# Substitutions in a nanobody against an Enterococcus phosphoesterase

The starting design is a nanobody (VHH) that sits against the strands, helix and adjoining loops of one patch on an Enterococcus phosphoesterase.

Target sequence: MKALIVSDSHGATEELQLLRQRYEGIVDVMLHCGDSELPEDHPALQGFQVVNGNRDLYGSTFQEEYLNEIKGTTIYMVHGHWHGIKYSFKKVANRAKELNATIVCFGHSHVREASMVDQVLCINPGSFRFPKRYLEKSYVILTCDEHTNIVRFYDEKHKEINKFEISK

Starting nanobody: QVQLVESGGGLVQAGGSLRLSCVVSGSTYNVLISGWYRQAPGKQRELVAAITSGGSTRYVDSVKGRFTISKDNAKKTVYLQMNSLKPEDTADYFCNLVLQSRRLEVVWGQGTQVTVSS

Computed backbone of the complex, before any changes:
Amino acid sequence: MKALIVSDSHGATEELQLLRQRYEGIVDVMLHCGDSELPEDHPALQGFQVVNGNRDLYGSTFQEEYLNEIKGTTIYMVHGHWHGIKYSFKKVANRAKELNATIVCFGHSHVREASMVDQVLCINPGSFRFPKRYLEKSYVILTCDEHTNIVRFYDEKHKEINKFEISK
Amino acid sequence: QVQLVESGGGLVQAGGSLRLSCVVSGSTYNVLISGWYRQAPGKQRELVAAITSGGSTRYVDSVKGRFTISKDNAKKTVYLQMNSLKPEDTADYFCNLVLQSRRLEVVWGQGTQVTVSS
């Protein structure tokens, strides 16, 4: 399974549309962890599974949580603004375990990170527009095979900037 | 309001079989996943089996080849066929549903006890 994961694009419309075009047909799923600040039917979001963030328009119809199984991997996605993710990933990891997911993706903090918490792979792709702590705007390509999960962070120029690899 | 009622538990000898049923009542919308979990005394609740709306199944390693999860949408029932039962399968068995609205709702049943003796 291969997934594109992006978050907190905050109206970076053209950049998001180019990102979609680059990976559409290459990855199994395209995930946006919220704060796109775009309407639900916007062309740049076409093909993405999108969750609601705290900066998205009041009254939007984005789902608050996303869950799916893709090629044997169950992924949970939420923006994280109600889950204290700036302090701990335990709440989102516990929610993922409740939902029988081994991977959780979220955003909100604009700080890219990948780590294992309570046997759940926790992924924040960072912000595609307004990164915090680090200088790079970023997104993730997640690769899951039978033995390994690999989280690759890329900058907006599509250069790999970091990698997190963990055995299953 | 959605309610789940498990049945089919009981006492069985090692090597025997049981079929658990989880009957769903109330209004259901977008059921994404149905699951069976178990909890032995003093242990944490663990996944046993799950089935997605599309029919994909997942099992914990210790039950693969012995247990089968299935569903009957017309009867609003989720089943767990348990074959070749072992004493370590002794636990309270719970079904759940994961429902999609704007949020994911998890609904649990009350549980049914399975005891496997040798």

Numbering is sequential along each chain. The binder's CDR3 lays Val98 on target Leu99 and Leu104 among Glu65, Leu67, Tyr76 and Leu99, while its Arg102 forms a salt bridge with target Glu64. Binder Leu47 and Arg58 reach target Asn100. All structures and binding changes here are computed predictions, not measurements.

## Round 1: Leu104Tyr

Binder Leu104 rests on a patch that includes target Leu67 and Leu99. Does tyrosine fit there?

The variant comes out behind in the prediction, with no reliable placement on the target. The larger, polar-tipped ring probably fits this patch poorly.

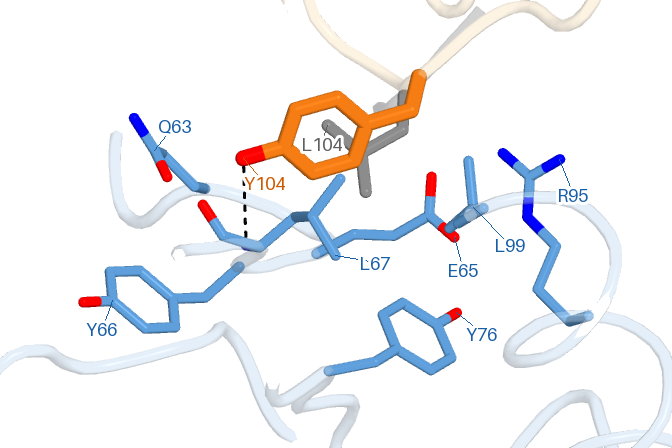
Leu104Tyr is shown with the old side chain gray, the new one orange, and target residues including Leu67, Tyr76 and Leu99 blue. Only one of the repeated predictions is pictured each time, with dashes for its possible hydrogen bonds; the description keeps to bonds found in a majority of the models.

## Round 2: Leu32Phe/Ile33Ser/Gln100Arg

In CDR1, Leu32 grazes target Leu67 and Ile33 leans on it, while CDR3's Gln100 brushes target Gln63 and Glu65. What happens when all three change?

This design is expected to be a much stronger binder and becomes the running best. Phe32 covers target Leu67, Asn68, Glu69 and Thr74, Ser33 hydrogen-bonds to target Asn100, and Arg100 bonds to Leu67's backbone.

The nanobody shifts, bringing its Tyr37 and Ala50 onto Asn100 as its Leu47 leaves. Broader packing and new hydrogen bonds plausibly help, though this round cannot divide the credit.

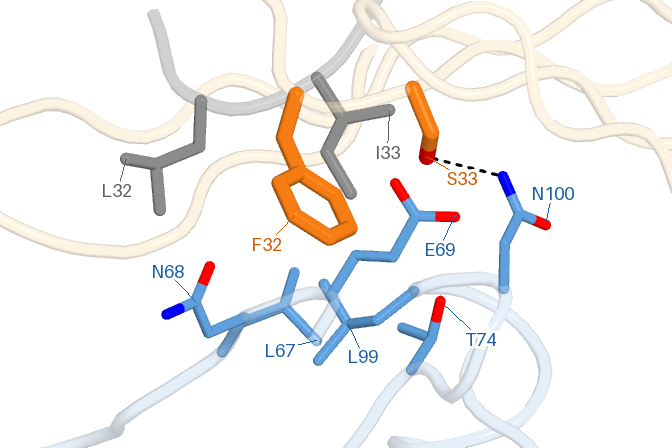
Leu32Phe and Ile33Ser appear with target Leu67, Glu69, Thr74 and Asn100.

## Round 3: Phe32Leu

Binder Phe32 now spreads across the target's strands. Can leucine do the same job?

A weaker binder is predicted. Leu32 only skims target Leu67, suggesting that the broad aromatic ring supplies useful packing.

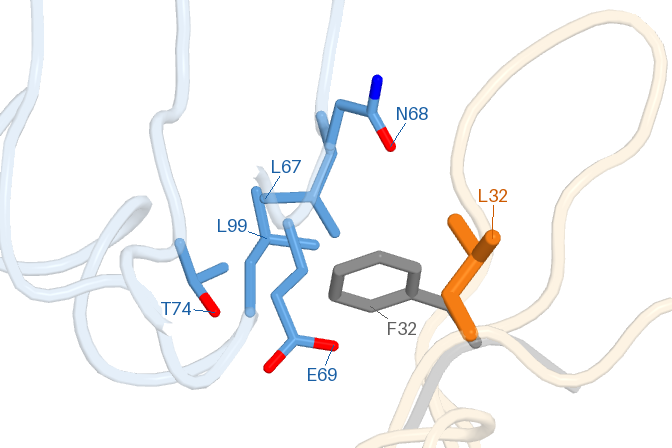
Phe32Leu is shown beside target Leu67, Asn68, Glu69 and Thr74.

## Round 4: Ser34Gly/Ser56Gly/Arg100Leu

Binder Ser34 lightly touches target Asn100, Ser56 in CDR2 hydrogen-bonds to target Glu69, and Arg100 bonds to target Leu67's backbone. How does replacing these polar side chains play out?

The prediction puts the variant far behind, without a dependable binding position. Lost hydrogen bonds or extra flexibility from the glycines could be responsible.

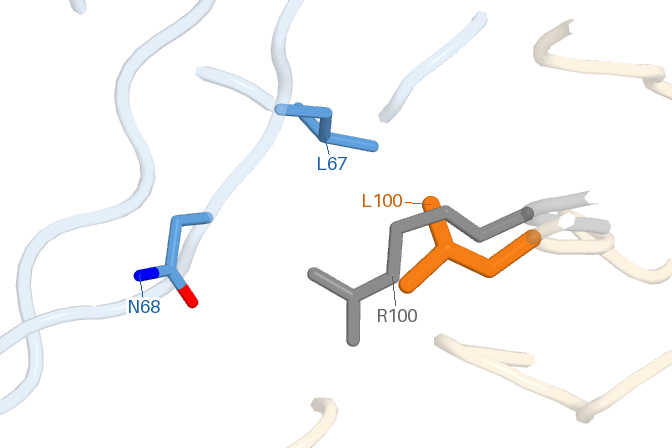
Arg100Leu appears with target Leu67 and Asn68.

## Round 5: Ser33Asn/Ala50Ser/Arg100Ile

Binder Ser33 and Ala50 both meet target Asn100, while Arg100 holds target Leu67's backbone. What follows from changing them together?

Predicted binding is about level, and the running best stays. Asn33 bonds to target Asn100 and Leu99's backbone, and Ser50 still rests on Asn100. Ile100 hardly reaches Leu67, and binder Arg58 loses its bond to Asn100's backbone. Gains and losses may cancel.

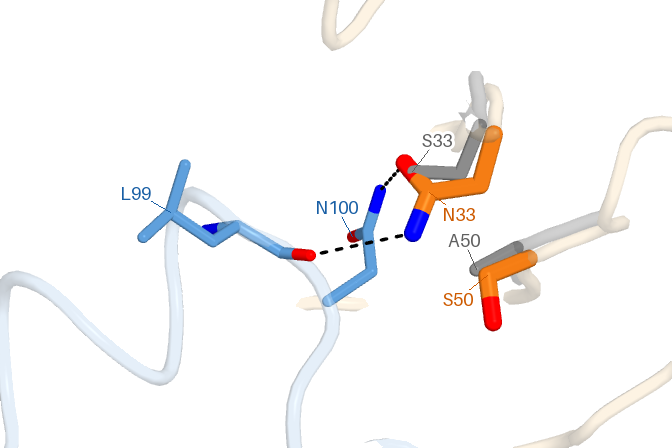
Ser33Asn and Ala50Ser are drawn with target Leu99 and Asn100.

## Round 6: Ser33Arg/Gly54Asp/Ser101Gln

Binder Ser33 bonds to target Asn100, whereas Gly54 in CDR2 and Ser101 in CDR3 have no lasting contact. What do longer side chains bring?

A much weaker binder is expected. Arg33 bonds to target Leu99's backbone instead of Asn100, Asp54 finds no steady partner, and Gln101 grazes target Gln63. The nanobody shifts, losing contacts made by its Phe32, Tyr37 and Ala50. Arginine's bulk is a plausible cause, though it is not tested alone.

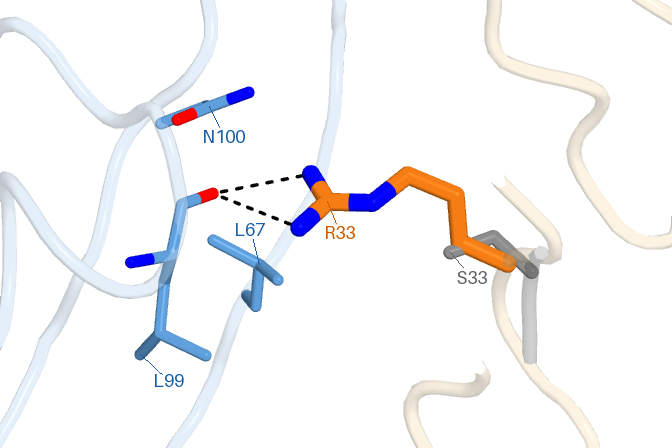
Ser33Arg is shown near target Leu67, Leu99 and Asn100, with the old binder laid onto the new pose.

## Round 7: Ser56Gly

Binder Ser56 hydrogen-bonds to target Glu69. What if only this side chain goes?

The prediction is essentially unchanged, and Ser56 is kept. Gly56 scarcely contacts Glu69, so the bond seems dispensable. Round 4's decline therefore probably involves its other substitutions.

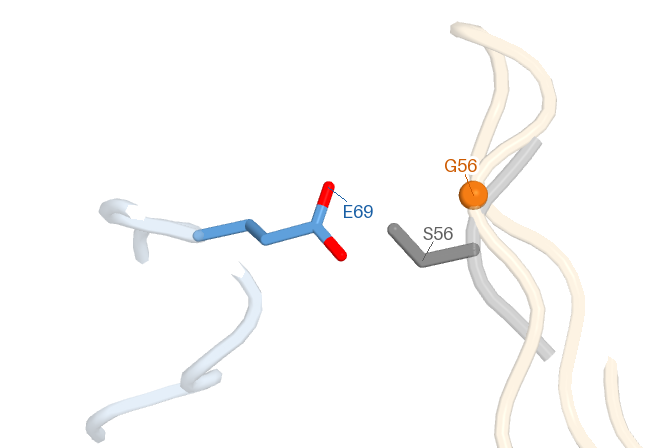
Ser56Gly appears beside target Glu69.

## Round 8: Ser33Ile

Binder Ser33 partners target Asn100. How does the original isoleucine fare in its place?

It comes out far behind in the prediction, and no convincing complex emerges. Isoleucine's branched, nonpolar side chain cannot hydrogen-bond to Asn100 as serine and asparagine do, which likely matters in this arrangement.

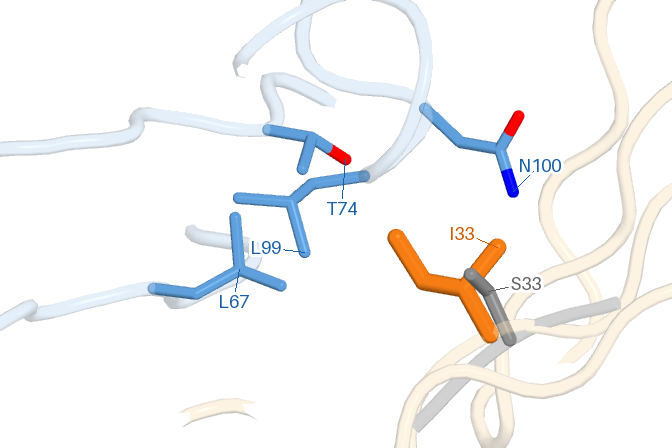
Ser33Ile is drawn among target Leu67, Thr74, Leu99 and Asn100.

## Round 9: Gly35Asp

Gly35 in CDR1 lies just within reach of target Asn100. What does an aspartate do here?

The variant is expected to bind much more weakly. Asp35 bonds to Asn100, but binder Ser33 loses its own bond there, and Tyr37 releases target Lys97's backbone. Adding bulk and charge probably disrupts the existing polar network.

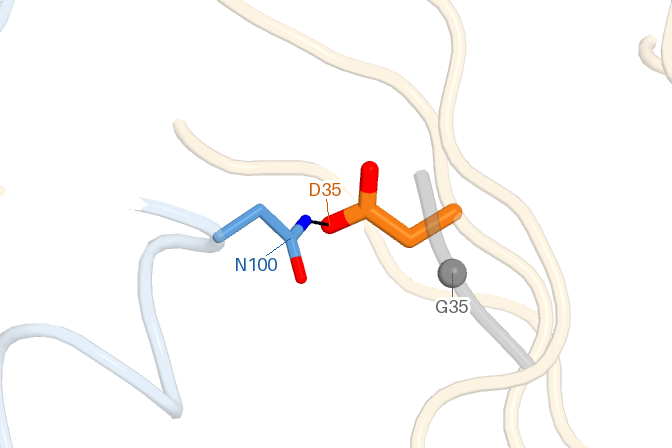
Gly35Asp is shown with target Asn100.

## Round 10: Ser33Trp/Asn96Gln/Val98Asn

Binder Ser33 bonds to target Asn100, while in CDR3 Asn96 bonds to target Glu98's backbone and Val98 rests on target Leu99. Can the interface accommodate these replacements?

Predicted binding falls far behind, and the nanobody's placement is uncertain. Tryptophan may crowd Asn100, and asparagine may suit the nonpolar Leu99 poorly, but the effects cannot be separated.

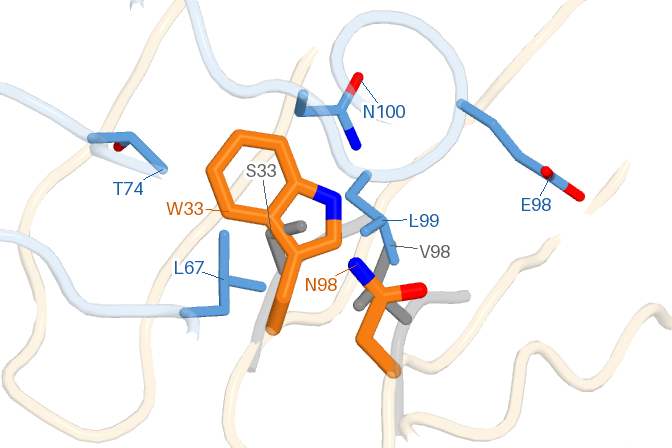
Val98Asn and Ser33Trp appear with target Leu67, Glu98, Leu99 and Asn100.

## Round 11: Arg103Gly

In the running best, CDR3's Arg103 has no persistent target contact. Does removing its side chain matter?

The design comes out ahead in the prediction and becomes the running best. Gly103 also lacks a steady contact, but binder Asn96 gains a hydrogen bond to target Asn100. The effect seems indirect, perhaps because glycine lets the loop settle differently.

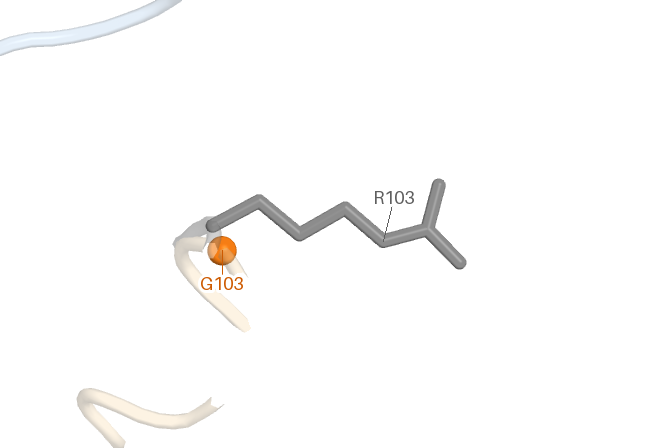
Arg103Gly is shown with no target residue near enough to draw.

## Round 12: Val98Thr

Binder Val98 presses against target Leu99. Can the similarly shaped threonine stand in?

The model expects a much weaker binder. Thr98 only brushes Leu99 and nearby residues, and binder Asn96 loses its bond to target Asn100. Trading a methyl for a hydroxyl probably spoils a hydrophobic contact.

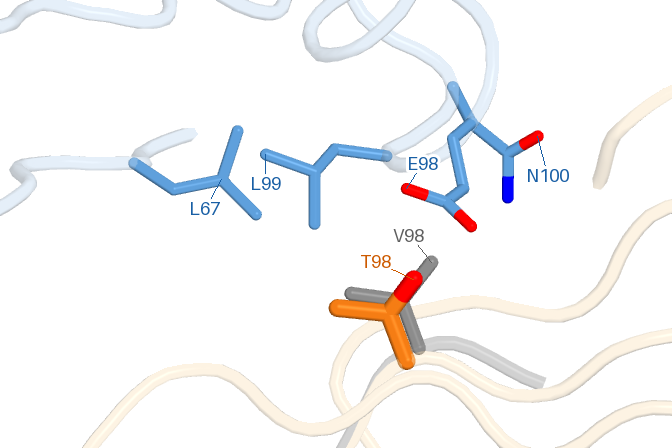
Val98Thr is drawn with target Leu67, Glu98, Leu99 and Asn100.

## Round 13: Ala50Glu

Ala50 in CDR2 sits against target Asn100. How does glutamate compare?

This variant lands far behind in the prediction. Glu50 still touches Asn100, but binder Tyr37 and Asn96 lose bonds to the target backbone, and Arg58 leaves target Thr102. The long, charged side chain likely unsettles its neighbors.

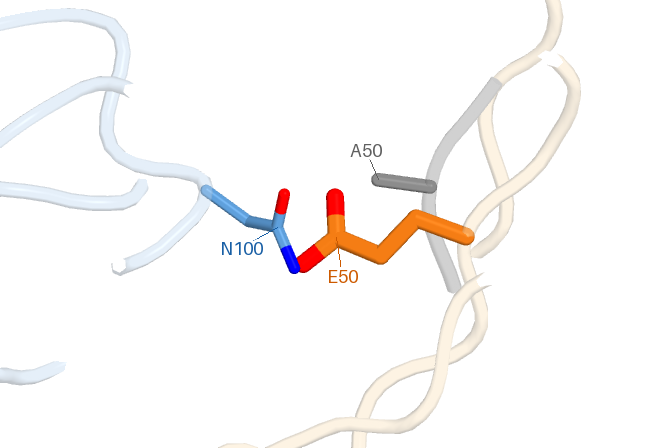
Ala50Glu appears beside target Asn100.

## Round 14: Ala50Val

With binder Ala50 still against target Asn100, what about valine?

It is expected to give a stronger binder, and this design becomes the running best. Val50 keeps the same partner, so the contacts alone do not explain the gain. A compact nonpolar group may fill the space more snugly.

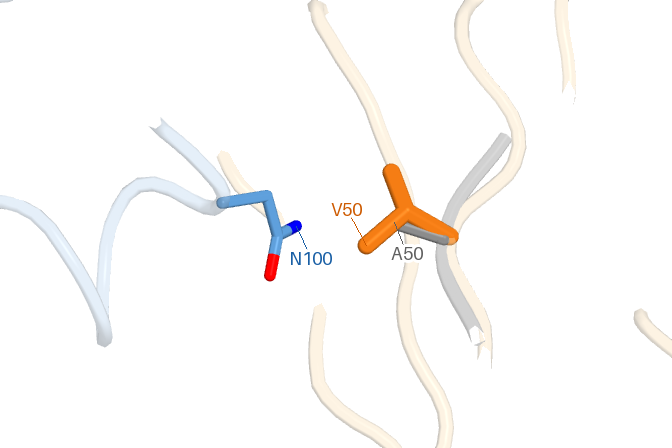
Ala50Val appears beside target Asn100.

## Round 15: Val106Ile

CDR3's Val106 lies against Glu98 and Leu99 on the target's helix. What difference does one more carbon make?

The design comes out far behind in the prediction. Ile106 keeps the same partners, and binder Arg100 even gains a bond to target Asn68. The contacts leave the drop unexplained, though a tight fit is possible.

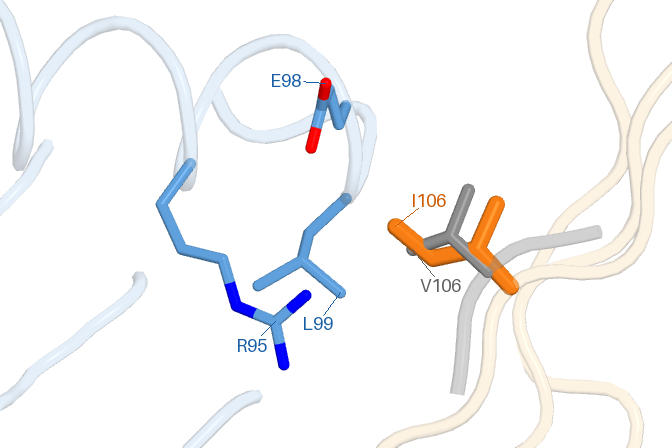
Val106Ile is shown with target Arg95, Glu98 and Leu99.

## Leu32Phe/Ile33Ser/Ala50Val/Gln100Arg/Arg103Gly

The best design overall comes from round 14 and is expected to be a much stronger binder than the start, with a confidently modelled interface.

Final nanobody: QVQLVESGGGLVQAGGSLRLSCVVSGSTYNVFSSGWYRQAPGKQRELVAVITSGGSTRYVDSVKGRFTISKDNAKKTVYLQMNSLKPEDTADYFCNLVLRSRGLEVVWGQGTQVTVSS

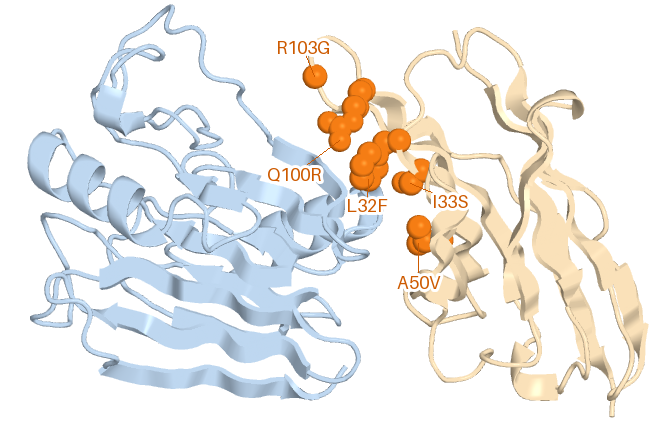
The final complex shows the target in pale blue, the binder in pale orange, and side chains that differ from the start as orange spheres.

## What this target wants

The predictions favor well-fitted nonpolar packing around target Leu67 and Leu99: an aromatic ring at binder position 32, valines at 98 and 106, and leucine at 104. Around target Asn100, they favor a small hydrogen-bonding residue at 33, glycine at 35 and a compact hydrophobe at 50, supported by bonds from binder Tyr37, Arg58 and Asn96. Glycine is preferred to arginine at 103, while 56 and possibly 100 are more forgiving.

They disfavor acidic residues at 35 and 50, bulky or nonpolar ones at 33, polarity at 98, and enlargement at 104 or 106. On this surface, even a conservative substitution can carry a large predicted cost.